Side-chain changes in a minibinder against a Fretibacterium response regulator

The starting design is a 64-residue minibinder that lays two helices against a response regulator from Fretibacterium, or what may be a single domain of it. All structures and binding outcomes described here are computational predictions, not experimental measurements.

Target: MPRNVFIIDDADFMIDMIRMILEDADYRVVGASTDSVIALSQLRELAVAPKPTAVDIVIVDLHMPKLDGFETVRRLREIFPTAKVLLVTANSSLPVALKARELKIDGFVVKPFEPEVLVEQIARLA

Starting binder: SPEIDRINATFAKNKSDLEGYAGELVKDGSEQAREDLVFILAFIRAAETGHPLHIKLTKERLAQ

Predicted complex (target, then binder):
């Protein structure tokens, strides 16, 4: 079962809530950032360390101010090609669904969500 | 409230658009359309599960 998760969401409250939910469900949150550019730098550091940390799952918020979530997905896959991507979004529109399909997003959770929904969706990625 | 009404209207429009597209995939019937349909249905389910009205109705049913 993949257990190492990186969280990217521009709201500190959302990161804290997701971390708490996942750690209670025995996932390991190996990093988090409110800034997608900083997140990508941190992911690179995890990958190139002398003892690299595997990142099995990346949770990405779609709406972020500097680099949108879809572009963030493209770039993070260059760093961890086998990582599964769970998209967390408040936007349930058809254009978003089509773009997520194009980028082969592995799972999604629509805000607002109950903790059980997040755990169910991340477990399905295994 | 007007905010709740706006949220519900947006959800209904998005769901209608997604269901319409799903219907076109069913009519298409190709292998690619079937793969797309699986994805789109999963997206619709995720949106329904997160929507405040759906959560309220689910809780009310479980309370019975």
């Amino acid at each position: 079962m993949p257990r190492n998760v990186f969280i990217i969401d521009d709201a500190d409250f959302m990161i804290d809530m997701i971390r708490m939910i996942l750690e209670d469900a025995d996932y390991r949150v190996v990093g988090a950032s409110t800034d997608s550019v900083i997140a990508l730098s941190q992911l690179r550091e995890l990958a190139v360390a002398p003892k690299p940390t595997a990142v099995d799952i990346v949770i990405v918020d779609l709406h972020m101010p500097k680099l949108d979530g879809f572009e963030t997905v493209r770039r993070l896959r260059e760093i961890f090609p086998t990582a599964k991507v769970l998209l967390v979004t408040a936007n349930s529109s058809l254009p978003v669904a089509l773009k997520a399909r194009e980028l082969k997003i592995d799972g999604f959770v629509v805000k607002p969500f109950e903790p059980e929904v997040l755990v169910e969706q991340i477990a399905r990625l295994a | 409230s007007p905010e709740i009404d706006r949220i519900n209207a947006t959800f209904a429009k998005n769901k209608s658009d997604l269901e319409g597209y799903a219907g076109e995939l069913v009519k298409d019937g190709s292998e690619q359309a079937r793969e797309d349909l699986v994805f789109i249905l999963a997206f619709i389910r995720a949106a329904e599960t997160g929507h405040p009205l759906h959560i309220k109705l689910t809780k009310e049913r479980l309370a019975q």

The binder's first helix meets the target around L94. Binder D17, L18 and Y21 surround that leucine, Y21 also reaches target L98, and binder N14 hydrogen bonds to target S92. On the second helix, binder F39, A42, F43 and A46 cover target F108, with the phenylalanines extending to the target helix that carries V96, A97, A100 and R101. Binder E35 and D36 form salt bridges with R101. Further along, binder T49 touches target V117, and binder I55 and K59 meet target E114.

Each variant is compared with its parent, the best design up to that point. All changes are in the binder.

The first variant, D36A/F43K, is strongly disfavored by the calculation, and no reliable bound arrangement emerges. It removes a salt bridge to target R101 and puts a charge where the phenyl ring lay against target S92, V96, A97 and F108. Burying lysine on that mostly nonpolar surface is probably costly, but the two effects cannot be separated.

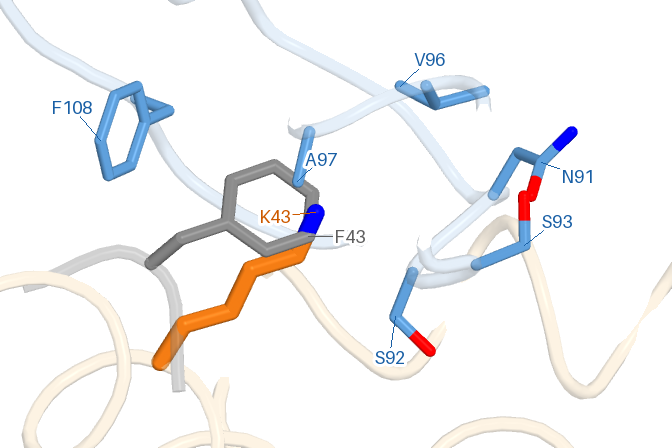
F43K laid onto the parent's pose near target S92, V96, A97 and F108, with the old side chain gray, the new one orange and target residues blue. The close-ups each come from a single predicted structure, whose polar contacts are dashed; some don't hold up in repeat predictions, and the text doesn't count them.

With F39D/A42I, predicted binding is greatly reduced. The model cannot place this binder with confidence. Aspartate lacks the broad face that F39 offered to target A100, R101 and F108, while isoleucine may crowd the spot where A42 met F108. Either could be responsible.

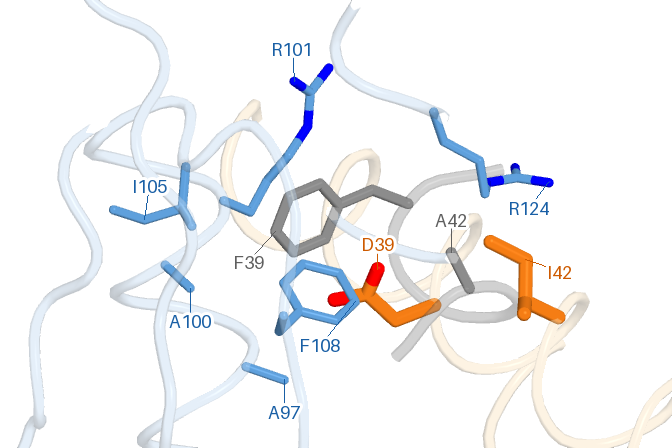
F39D/A42I superimposed on the parent's pose, near target A100, R101 and F108.

D17Q/F43N also fares far worse in the calculation and leaves the docking uncertain. Asparagine is too short and polar to reproduce the ring's contact with target V96, A97 and F108. That is a plausible cause, although the simultaneous change beside target L94 may contribute.

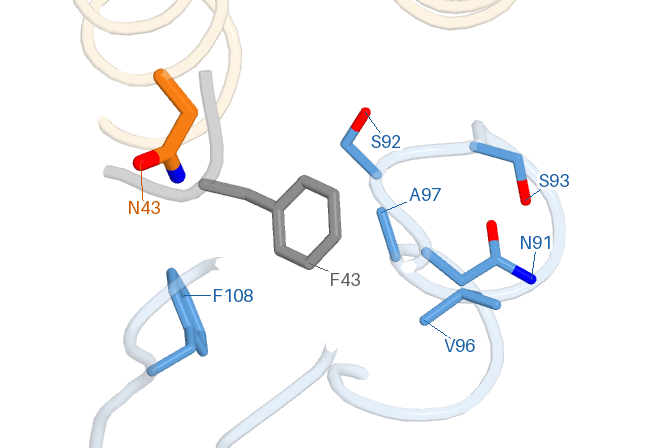
F43N laid onto the parent's pose, among target S92, V96, A97 and F108.

Predicted binding drops sharply for D17K/E35A. The variant reverses a charge next to target L94 and removes the glutamate that paired with target R101. Both changes make the binder more positive, which might suit the arginine's surroundings poorly, but there is no dependable model of the complex to show which matters.

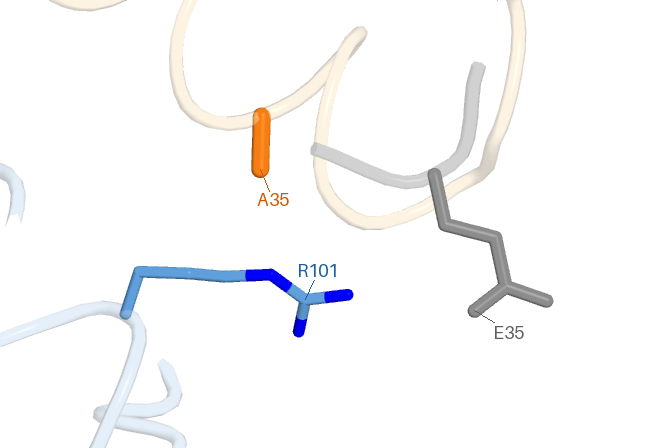
E35A superimposed on the parent's pose, beside target R101.

L18G, on its own, is heavily disfavored by the calculation. The parent's leucine rests against target L94, and without it no convincing complex forms in the model. Glycine removes that nonpolar contact and tends to loosen a helix, and both effects may be at work.

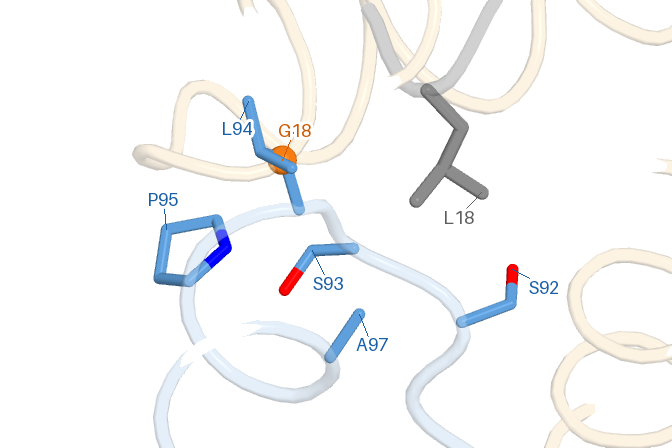
L18G laid onto the parent's pose, near target S93, L94 and A97.

For L18T/A46R, predicted binding is again much reduced, with no trustworthy placement. Threonine offers target L94 less hydrocarbon than leucine does, and arginine brings a long, charged chain to where alanine sat against target F108. Their separate costs are unknown, and the starting design remains the parent.

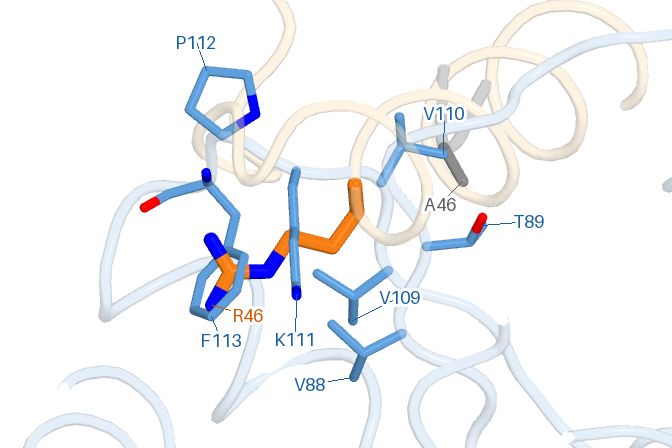
A46R superimposed on the parent's pose, near target V109, V110 and K111.

A46M leaves predicted binding essentially unchanged. Methionine keeps the contact with target F108 and adds V110, but the binder shifts. Binder P52 gains target V117 and E120, and binder F39 trades F108 for A97, while binder N14 loses its hydrogen bond to S92 and binder F43 leaves V96. The gains and losses seem to cancel, and the change is not kept.

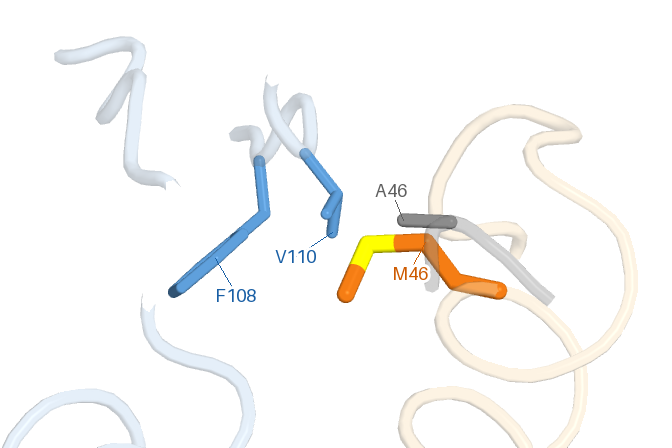
A46M with target F108 and V110.

T49I is strongly favored by the calculation and becomes the new parent. Like threonine, isoleucine touches target V117, but it replaces a hydroxyl with hydrocarbon, a better chemical match for valine. Binder L53 also comes to rest on target P112, F113 and E114. The benefit may therefore come as much from how this end of the helix settles as from the isoleucine's own contact.

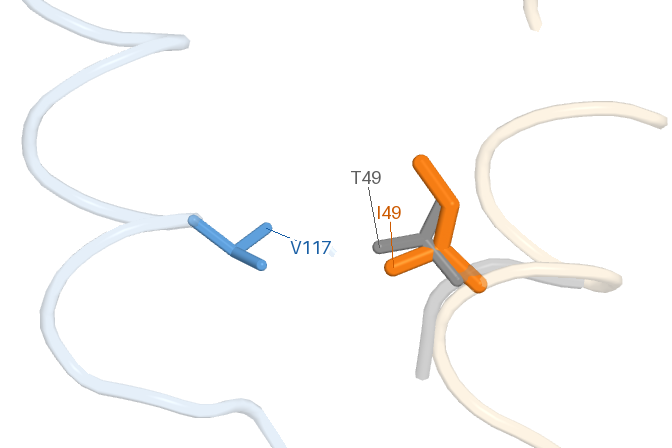
T49I beside target V117.

L18Y reduces predicted binding. Tyrosine retains the contact with target L94, reaches S92 and A97, and hydrogen bonds to the backbone of S92 and S93, but binder N14 no longer packs against S92. The larger ring may intrude on its neighbor, and its hydrogen bonds may not repay the cost of shedding water. Added contacts alone are a poor guide here.

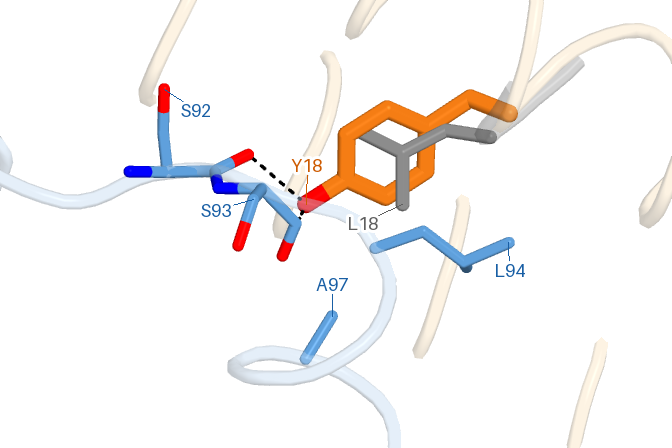
L18Y with target S92, S93, L94 and A97.

D17G makes no clear difference to predicted binding. The aspartate lay against target L94, whereas glycine only grazes it. This suggests that the contact contributes little, in contrast to that of its neighbor, binder L18.

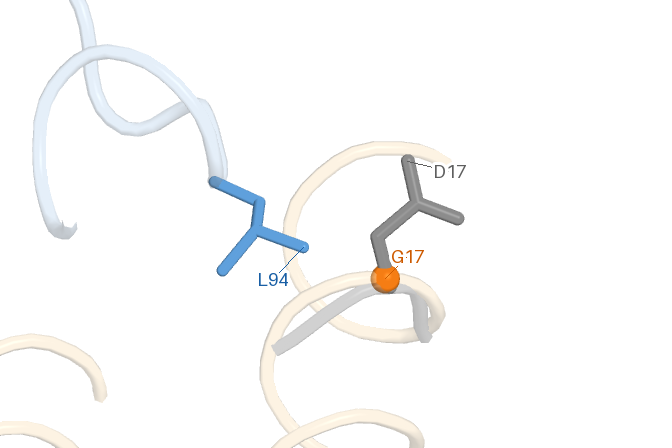
D17G next to target L94.

The calculation is similarly indifferent to D17A. Alanine maintains the contact with target L94, and binder F39 picks up target I105, without evident benefit. The carboxylate at 17 appears dispensable, but neither small replacement is carried forward.

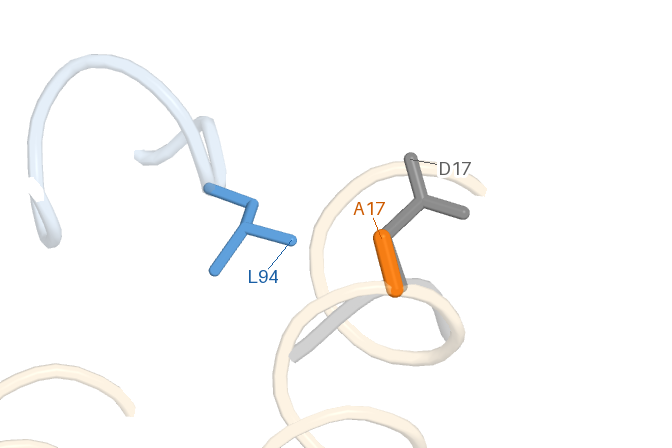
D17A next to target L94.

With N14L, predicted binding falls a long way. Leucine still lies against target S92 and S93, and binder F39 gains target I105, but the hydrogen bond to S92 is gone. Since leucine and asparagine are close in size, the likely problem is chemical: the serines are now covered by a side chain that offers them no polar partner.

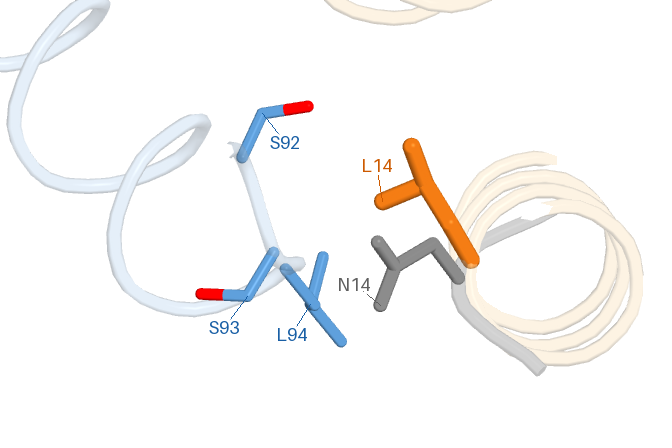
N14L with target S92, S93 and L94.

F43W/G50A improves predicted binding, and both changes pass into the new parent. Tryptophan keeps the phenylalanine's contacts with target S92, V96, A97 and F108, extends to L87, T89 and A100, and hydrogen bonds to the backbone of S92. An indole suits such a site, combining a wide nonpolar face with a hydrogen bond donor. Alanine at 50 sits against target V110, which glycine scarcely reached, and may also steady the helix. Binder I49 loses its contact with target V117. Neither change is tested alone, so the gain belongs to the pair.

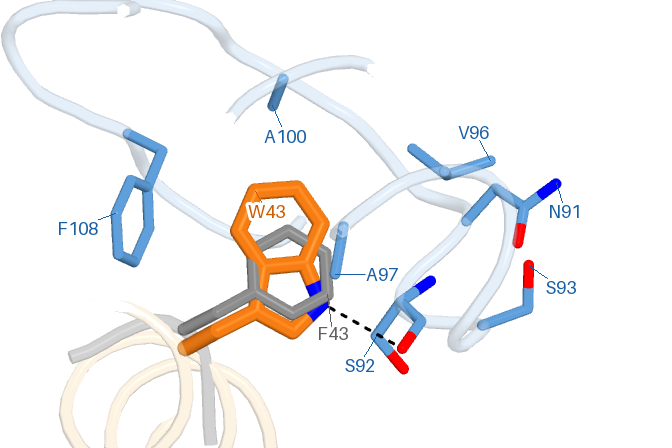
F43W among target S92, V96, A97, A100 and F108.

Predicted binding holds about level with A46E. Glutamate stays against target F108 and reaches Q121, forming a hydrogen bond. Its carboxylate may give up as much in solvation as it gains from that partner, and the parent keeps alanine.

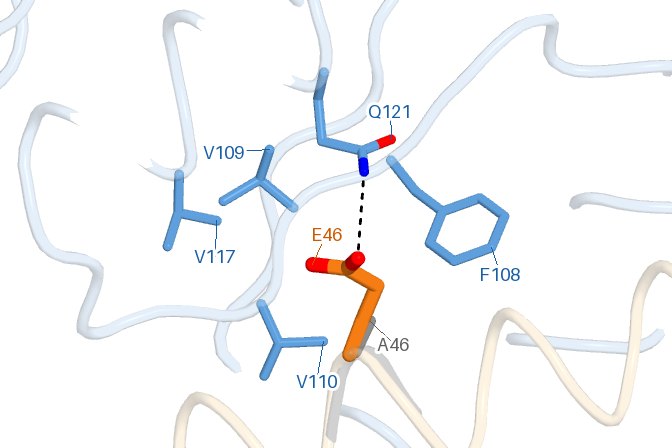
A46E with target F108, V110 and Q121.

E35M is neither favored nor disfavored by the calculation. In this parent the glutamate has only a glancing contact with target R101, and methionine does no more. With the original salt bridge already absent, there seems little to lose at this position, and the change is not adopted.

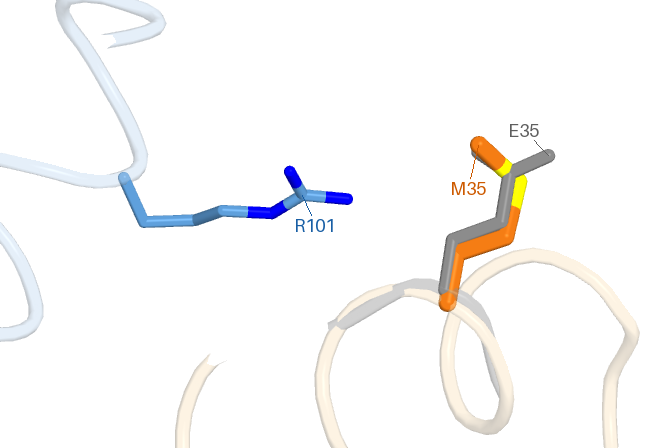
E35M near target R101.

A46T/A47F is disfavored by the calculation. Threonine adds target V109 and V110 to the contact with F108, and phenylalanine presses against S92 and V110, which alanine hardly touched. Meanwhile binder N14 stops packing on S92 and binder W43 loses target T89. The extra bulk may displace better-fitting contacts, although the cost cannot be assigned to one change.

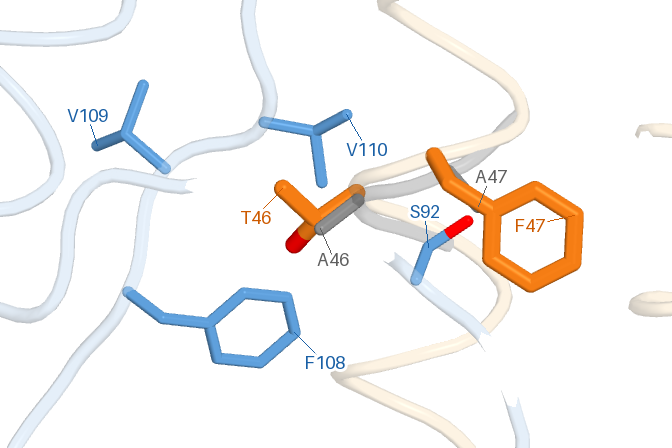
A46T/A47F with target S92, F108, V109 and V110.

The best design overall carries F43W/T49I/G50A. Its predicted binding is greatly improved over the start, and its interface is modelled with confidence.

Final binder: SPEIDRINATFAKNKSDLEGYAGELVKDGSEQAREDLVFILAWIRAAEIAHPLHIKLTKERLAQ

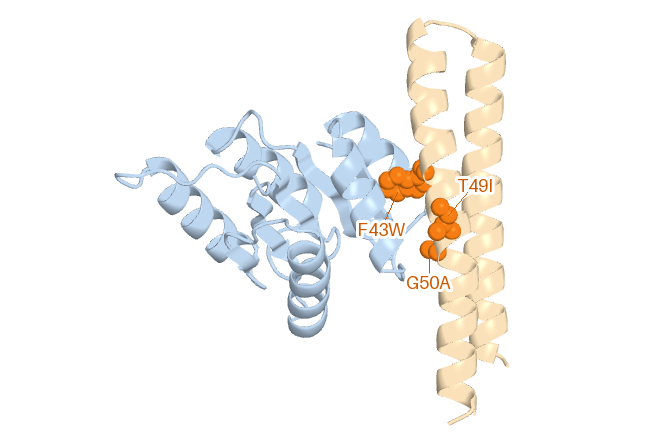
The final complex, with the target pale blue, the binder pale orange and the side chains that differ from the start as orange spheres.

The predictions favor a binder that covers the nonpolar surface around target V96, A97, A100 and F108 with aromatic side chains. Phenylalanine at binder 39 and tryptophan at 43 do this in the best design, and every variant with a charged or small polar residue at either position does badly, though always alongside a second change. Toward target V110 and P112, the favored combination is isoleucine at binder 49 and alanine at 50, with binder L53, H54 and L57 gathered on P112. The isoleucine gives the clearest single gain, even though its own contact with V117 does not persist.

On the first helix, the predictions favor leucine at binder 18 over both glycine and tyrosine, working with binder Y21 to cover target L94. They favor asparagine over leucine at 14, where it can hydrogen bond to target S92. Binder D36 retains its salt bridge to target R101, although its value is never tested alone.

Binder 17 tolerates glycine or alanine, 35 tolerates methionine and 46 tolerates methionine or glutamate, all without predicted gain. The things to avoid are stripping nonpolar cover from target L94 or F108, removing the polar partner of S92, and adding bulk near that serine at the expense of binder N14.